The starting design was a nanobody set against a bacterial LexA repressor DNA-binding domain-containing protein, with its CDR2 and CDR3 loops supplying most of the contacts. None of the binders described here was made or assayed, and all structures and binding effects are predictions.

Target sequence: MKPPYTERQGQFLAYLYQYSLLNGCAPSEADMQQFFQVTPPTVHQMVLTLERRGFIRRVPGQARSITLTVPPESLPSLRRPQDRASKQEI

Starting binder: EVQLVESGGGLVQPGGSLTLSCAASGSTSPIPAGAWYRQAPGKKRELVAGILTGDITMYADSVKGRFTISRDNAKNSVYLQMNSLRAEDTAVYYCAVTLEADLFRLHWGQGTLVTVSS

This is the structural model for those sequences.
Amino acid sequence: MKPPYTERQGQFLAYLYQYSLLNGCAPSEADMQQFFQVTPPTVHQMVLTLERRGFIRRVPGQARSITLTVPPESLPSLRRPQDRASKQEI
Amino acid sequence: EVQLVESGGGLVQPGGSLTLSCAASGSTSPIPAGAWYRQAPGKKRELVAGILTGDITMYADSVKGRFTISRDNAKNSVYLQMNSLRAEDTAVYYCAVTLEADLFRLHWGQGTLVTVSS
Repeated sequence: MKPPYTERQGQFLAYLYQYSLLNGCAPSEADMQQFFQVTPPTVHQMVLTLERRGFIRRVPGQARSITLTVPPESLPSLRRPQDRASKQEI
Repeated sequence: EVQLVESGGGLVQPGGSLTLSCAASGSTSPIPAGAWYRQAPGKKRELVAGILTGDITMYADSVKGRFTISRDNAKNSVYLQMNSLRAEDTAVYYCAVTLEADLFRLHWGQGTLVTVSS
């Protein structure tokens, strides 16, 4: 069975879920930048893409407002991020 | 059925150290994420330390540099090393984990009391 999202999108969704579960609030875009070791514009474009695809909801202009719309049981296991050189093709 | 077994709490003098441990009895899979929380009398429960897949850790500002969370997947256990303990660290400490069989919620331990007093 193939998920409706890319492998990279799935990793972002899994992170959003686990972070929210542990912290009781959504991660900031800065938290996502640090975890995935990507730039602020890259994180923001991913957030917009996930929203456009219907995988998350958020309140524009409000930090930590992302909520998932996909069932958590459909999410992939979270994996250790690779360094930037390894992730060029992602 | 999975049960969390917490240990390592007790009475310790200021400046002392304790290691808390939390074992997921009955689990057949590694713990995807784990955390330690604490609740002092009259206070809300707060996240002390968390560990995600990939061994990414997070800490409350009040414990950063003094506490270390770690995980041993072979023993299905999560640990909290607490060094340089202070009176304000006195609280009931709770282990919480996600399990691969139930990723939707945290599974909580019963709590272990840590008292830091002369």

Residues are numbered sequentially along each chain, not by an antibody scheme. A target helix lay at the centre of the site, presenting Tyr15, Tyr19, Leu21 and Leu22 to binder Leu52, Met58 and Leu106. From the binder's framework, Tyr37 hydrogen-bonded to the backbone of target Leu22.

The first mutant carried Phe104Arg in CDR3, where the phenylalanine rested on target Pro72 and Glu73 and hydrogen-bonded through its backbone to target Tyr17. Predicted binding was essentially unchanged, so the starting sequence remained the working design. Arginine kept the backbone bond and the Pro72 contact, suggesting that neither required an aromatic ring.

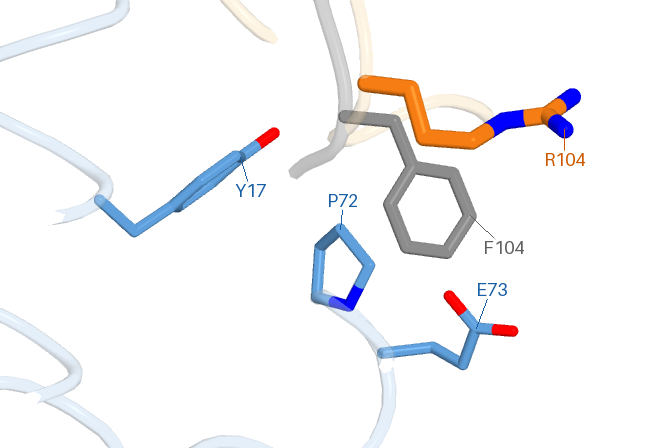
Phe104Arg is shown with the old side chain gray, the new one orange, and target Tyr17, Pro72 and Glu73 blue. The close-ups each come from a single predicted structure, whose polar contacts are dashed; the description keeps to bonds found in a majority of the models.

Thr53Ser removed a methyl group from a CDR2 residue lying against target Leu78 and Arg79. It was predicted to be harmless but was not retained. Serine still met Leu78 and formed hydrogen bonds to target Gln18, so a small hydroxyl-bearing side chain apparently sufficed.

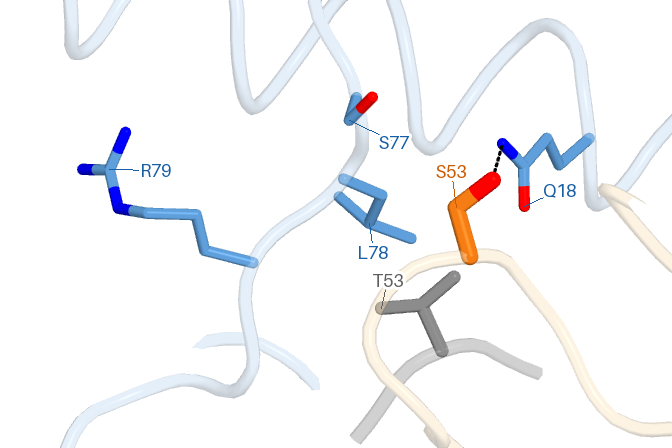
Thr53Ser is shown with target Gln18, Ser77, Leu78 and Arg79.

Glu100Tyr and Leu106Met were combined in CDR3, where the glutamate grazed target Ser77 and the leucine covered target Leu21 and Leu22. This mutant was a poorer predicted binder. It could not be placed reliably on the target, leaving each substitution's role unclear.

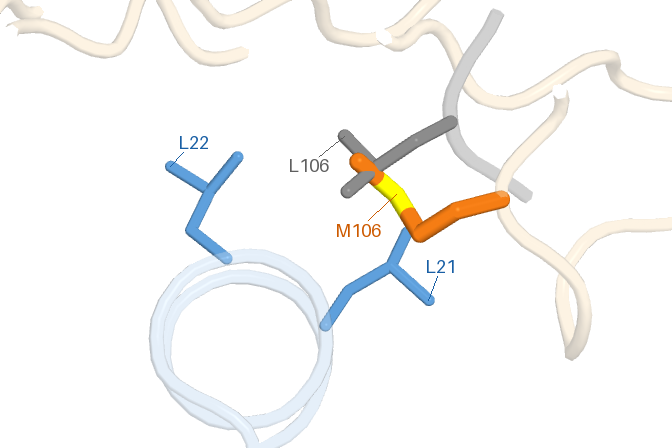
Leu106Met is shown with target Leu21 and Leu22.

Asp55Trp replaced a CDR2 aspartate that only brushed target Arg80. The mutant scored below the working design. No dependable binding geometry emerged, although a bulky ring may suit this spot less well than a small acid near an arginine.

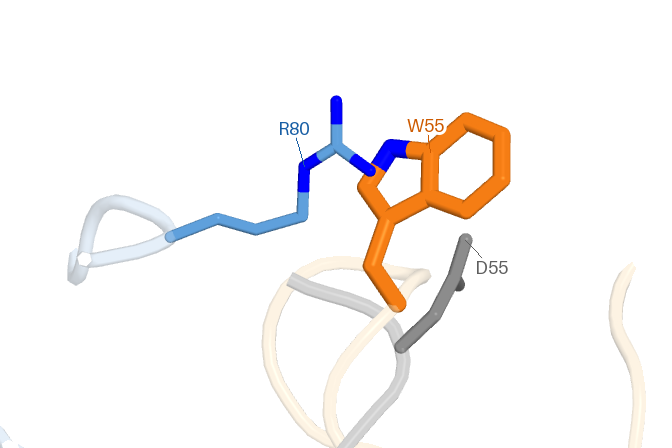
Asp55Trp appears beside target Arg80.

Leu106Val shortened the side chain lying on target Leu21 and Leu22. Predicted binding was weaker. The complex was uncertain, but valine may lack the reach to cover these two leucines.

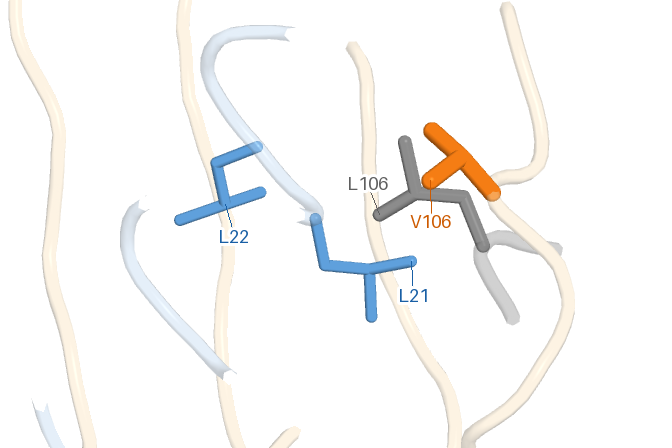
Leu106Val appears beside target Leu21 and Leu22.

Ile56His altered the CDR2 residue in contact with target Phe35. It was predicted to improve binding and entered the working design. Histidine touched target Gln34 as well as Phe35. Elsewhere, binder Thr53 gained a hydrogen bond to the backbone of target Leu78, and the backbone of binder Leu103 gained one to target Gln18. A flat, polar ring plausibly suited this partly aromatic, partly polar surface.

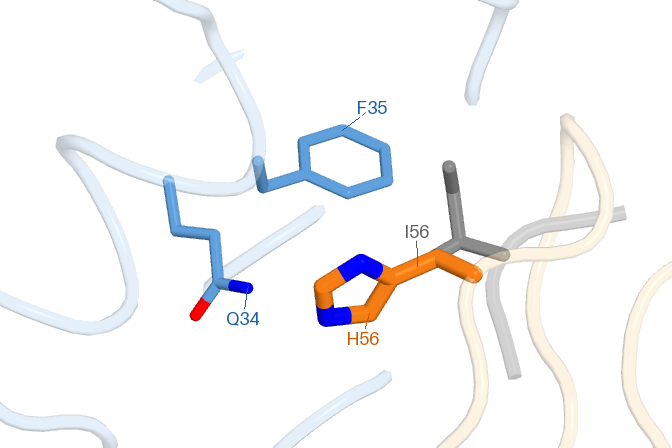
Ile56His is shown with target Gln34 and Phe35.

Ala33Asn in CDR1 was paired with Leu52Val in CDR2. The alanine lightly touched target Gln18 and Leu22, while the leucine lay against target Tyr15 and Leu22. The pair scored far below the working design, and no reliable complex was obtained. Either added polarity beside Leu22 or reduced hydrophobic reach could have been responsible.

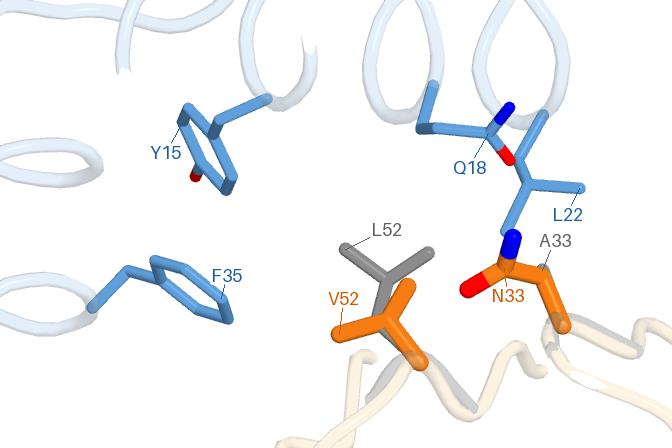
Leu52Val and Ala33Asn are laid onto the earlier design's pose, with target Tyr15, Gln18, Leu22 and Phe35.

Ala33Val was paired with Phe104Tyr, changing the alanine near target Gln18 and Leu22 and the ring on target Pro72 and Glu73. This was a far better predicted binder, and both substitutions were carried forward. The binder shifted, with Val33 seated against Gln18 and Leu22, while Tyr104 kept the ring contacts and hydrogen-bonded to Glu73 but lost the backbone bond to target Tyr17. Binder Leu52 now met target Gln18 and Leu78. Fuller packing and the added hydroxyl may both have helped, but their effects were not separated.

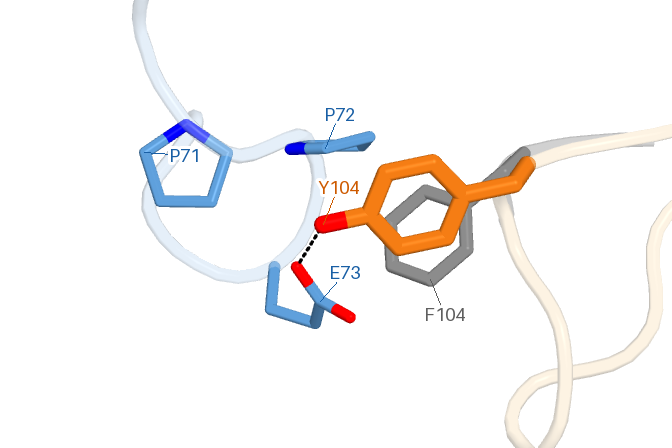
Phe104Tyr is shown with target Pro71, Pro72 and Glu73, the old binder laid onto the new pose.

Thr57Met changed a CDR2 residue with no persistent target contact. The mutant scored level with the working design and was set aside. Methionine found no steady partner either, which probably explains the indifference.

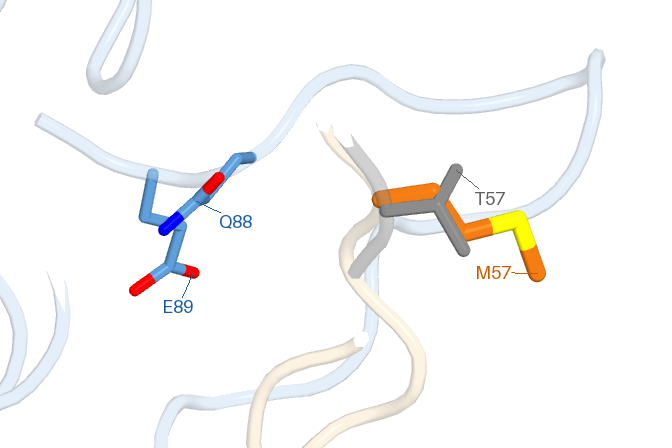
Thr57Met is shown with target Gln88 and Glu89.

Gly34Asp and Thr53Arg came next. The CDR1 glycine skimmed target Leu22, whereas the threonine by now touched target Ser77 and hydrogen-bonded to target Gln18 and the Leu78 backbone. Predicted binding was far weaker. In a shifted complex, the aspartate had no steady partner and the arginine only grazed Leu78. Binder His56 and Tyr104 also lost hydrogen bonds. Either larger, charged residue may have been hard to accommodate so close to the target.

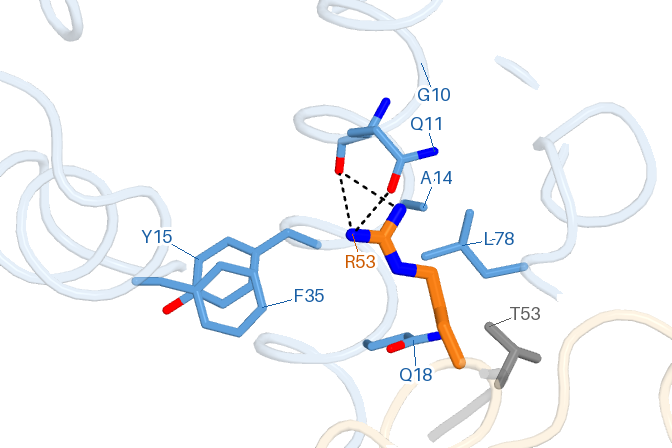
Thr53Arg is shown with target residues including Tyr15, Gln18, Phe35 and Leu78.

Met58Tyr replaced a CDR2 methionine in glancing contact with target Tyr19, Leu22 and Asn23. It was predicted to impair binding severely. Tyrosine made no lasting contact, and binder Leu106 lost its hold on target Leu22. A rigid ring perhaps could not fit where a flexible chain had, though the contacts hardly explain so large an effect.

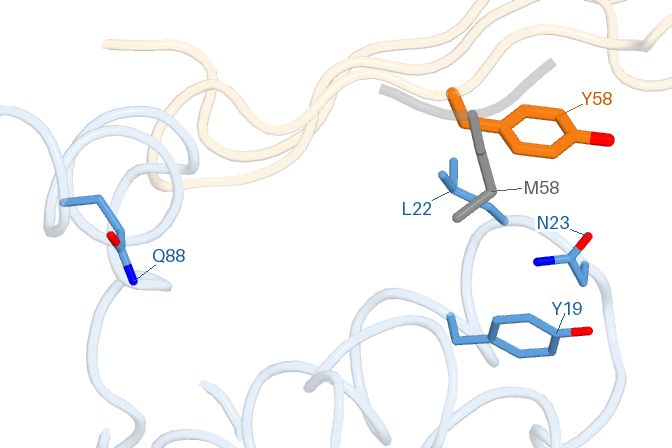
Met58Tyr appears with target Tyr19, Leu22, Asn23 and Gln88.

Tyr59Ser removed the neighbouring binder ring, which had no stable contact with the target. The substitution was predicted to be harmless and was not kept. Serine likewise stayed out of the interface, suggesting that this position contributed little.

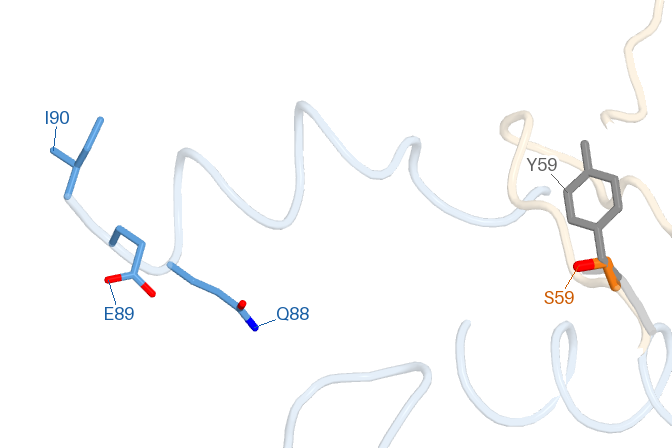
Tyr59Ser appears with target Gln88, Glu89 and Ile90.

Leu52Trp was combined with Arg105Lys. The leucine sat against target Gln18 and Leu78, and the CDR3 arginine just reached target Leu21. The result was a much poorer predicted binder. Lysine remained marginal, while tryptophan extended onto target Tyr15, Tyr19 and Leu22, and binder Tyr104 lost both its packing and its hydrogen bond with target Glu73. Extra bulk at one site may thus have cost a polar interaction at another, although the lysine's part was not isolated.

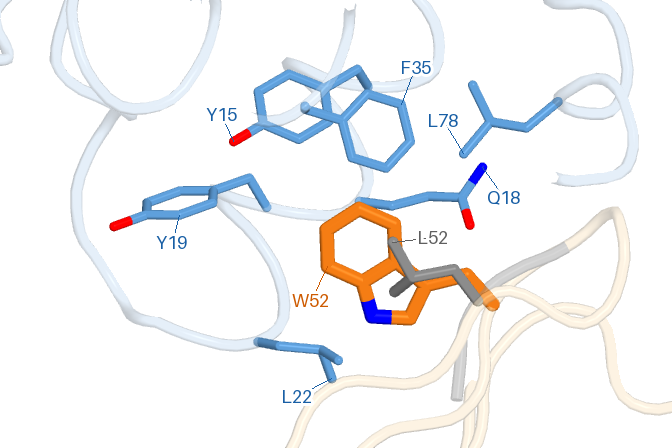
Leu52Trp is shown with target Tyr15, Gln18, Tyr19, Leu22, Phe35 and Leu78.

Leu52Phe changed the same leucine, this time with His56Ile. The histidine lay against target Phe35, Leu78 and Pro81 and hydrogen-bonded to the backbone of target Arg79. The mutant scored far below the working design. Phenylalanine added contacts with target Tyr15 and Leu22, and isoleucine touched target Phe35 and Leu78 through Arg80 without the hydrogen bond. Given the earlier Ile56His result, losing histidine probably contributed, and the larger ring may have too.

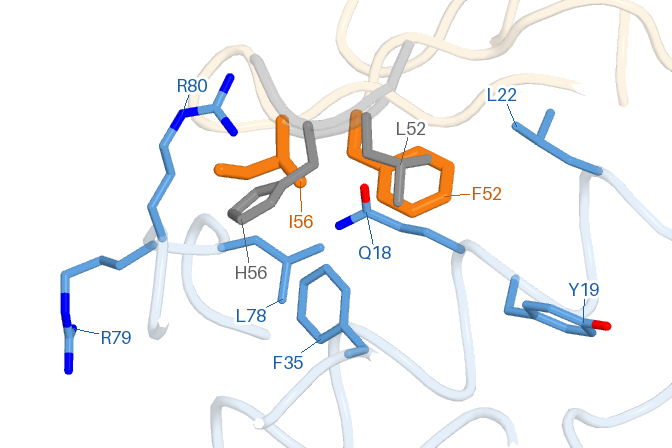
His56Ile and Leu52Phe are shown with target residues including Gln18, Leu22, Phe35, Leu78 and Arg79.

Leu52Gln and Leu103Gly replaced two binder leucines. The former contacted target Gln18 and Leu78, and the latter rested on target Pro72 and Glu73 with its backbone bonded to target Tyr17. Together they were predicted to be very harmful. No trustworthy placement was found, possibly because hydrophobic surface had been stripped from both CDR2 and CDR3.

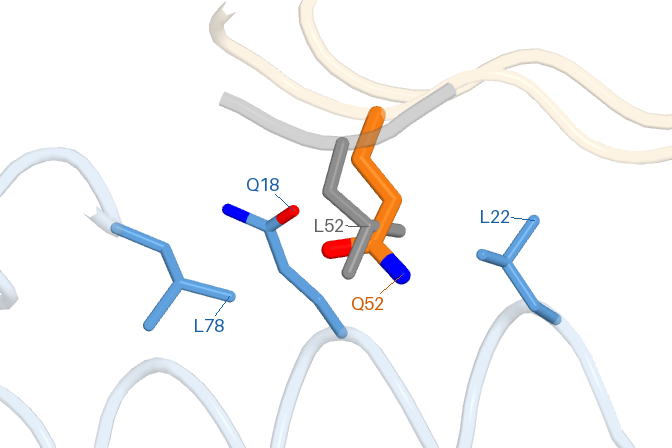
Leu52Gln appears with target Gln18, Leu22 and Leu78.

Thr53Leu and Gly54Tyr altered the threonine bonded to target Gln18 and Leu78 and a glycine that skirted target Leu78, Arg80 and Pro81. Predicted binding was much weaker. The binder moved, and tyrosine lay on Arg80 and Pro81, bonding to the Arg80 backbone. The new leucine, however, touched only Leu78, from which binder Leu52 and His56 withdrew. The added contacts apparently did not repay the lost hydrogen bonds and packing.

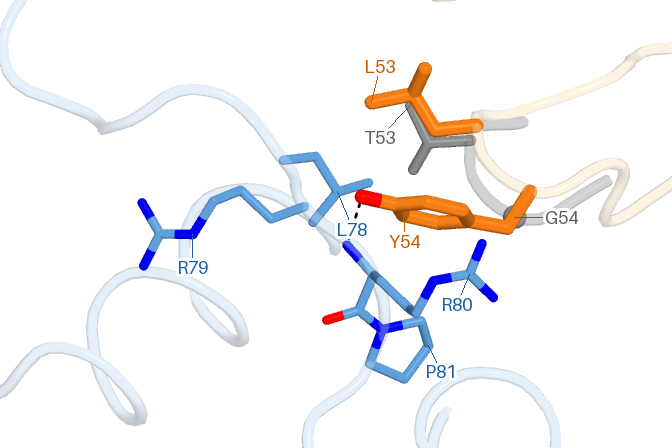
Thr53Leu and Gly54Tyr are shown with target Leu78 through Pro81, the old binder laid onto the new pose.

Pro32Tyr replaced a CDR1 proline that had no consistent target contact. It was predicted to be helpful and was adopted. Tyrosine lay against target Tyr17, Gln18 and Leu21 and hydrogen-bonded to Gln18. This new grip on the helix seemingly outweighed the loss of binder Leu106's contacts with target Leu21 and Leu22.

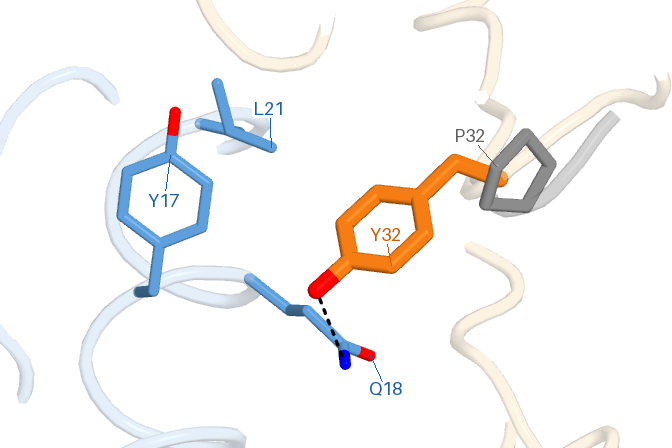
Pro32Tyr is shown with target Tyr17, Gln18 and Leu21.

The best design in the series combined Pro32Tyr, Ala33Val, Ile56His and Phe104Tyr. It was a far better predicted binder than the start, with a confidently modelled interface.

Final binder: EVQLVESGGGLVQPGGSLTLSCAASGSTSPIYVGAWYRQAPGKKRELVAGILTGDHTMYADSVKGRFTISRDNAKNSVYLQMNSLRAEDTAVYYCAVTLEADLYRLHWGQGTLVTVSS

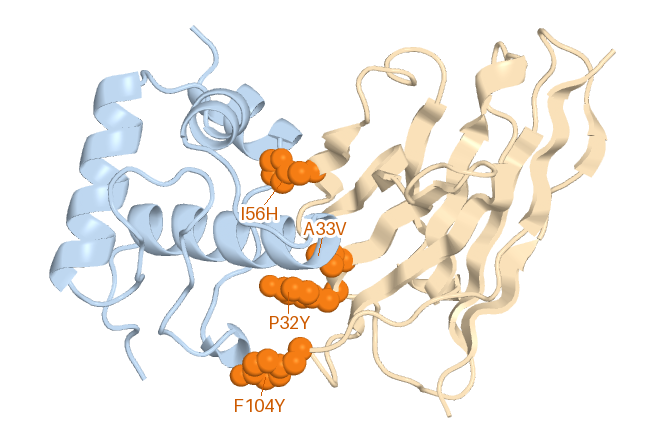
The final complex is shown with the target pale blue, the binder pale orange and the side chains that differ from the start as orange spheres.

For this target, the predictions favor a binder that covers the helix's Leu21 and Leu22 while offering hydrogen bonds to its Gln18. On the binder, that means tyrosine at 32, a compact hydrophobic residue at 33, leucine at 52 and a small hydroxyl-bearing residue at 53, supported by Ala35, Tyr37 and Thr98. On the flanks, they favor binder His56 between target Phe35 and the Leu78 to Pro81 stretch, and binder Leu103 and Tyr104 over target Pro72 and Glu73.

The predictions disfavor tryptophan at binder position 55, tyrosine at 58 and, at least in the starting design, valine at 106. They also argue against replacing Leu52 or enlarging Thr53, although that evidence comes only from paired substitutions. Added bulk was favored where it reached the helix from a previously idle position, and tended to be disfavored where established hydrogen bonds were lost along with it.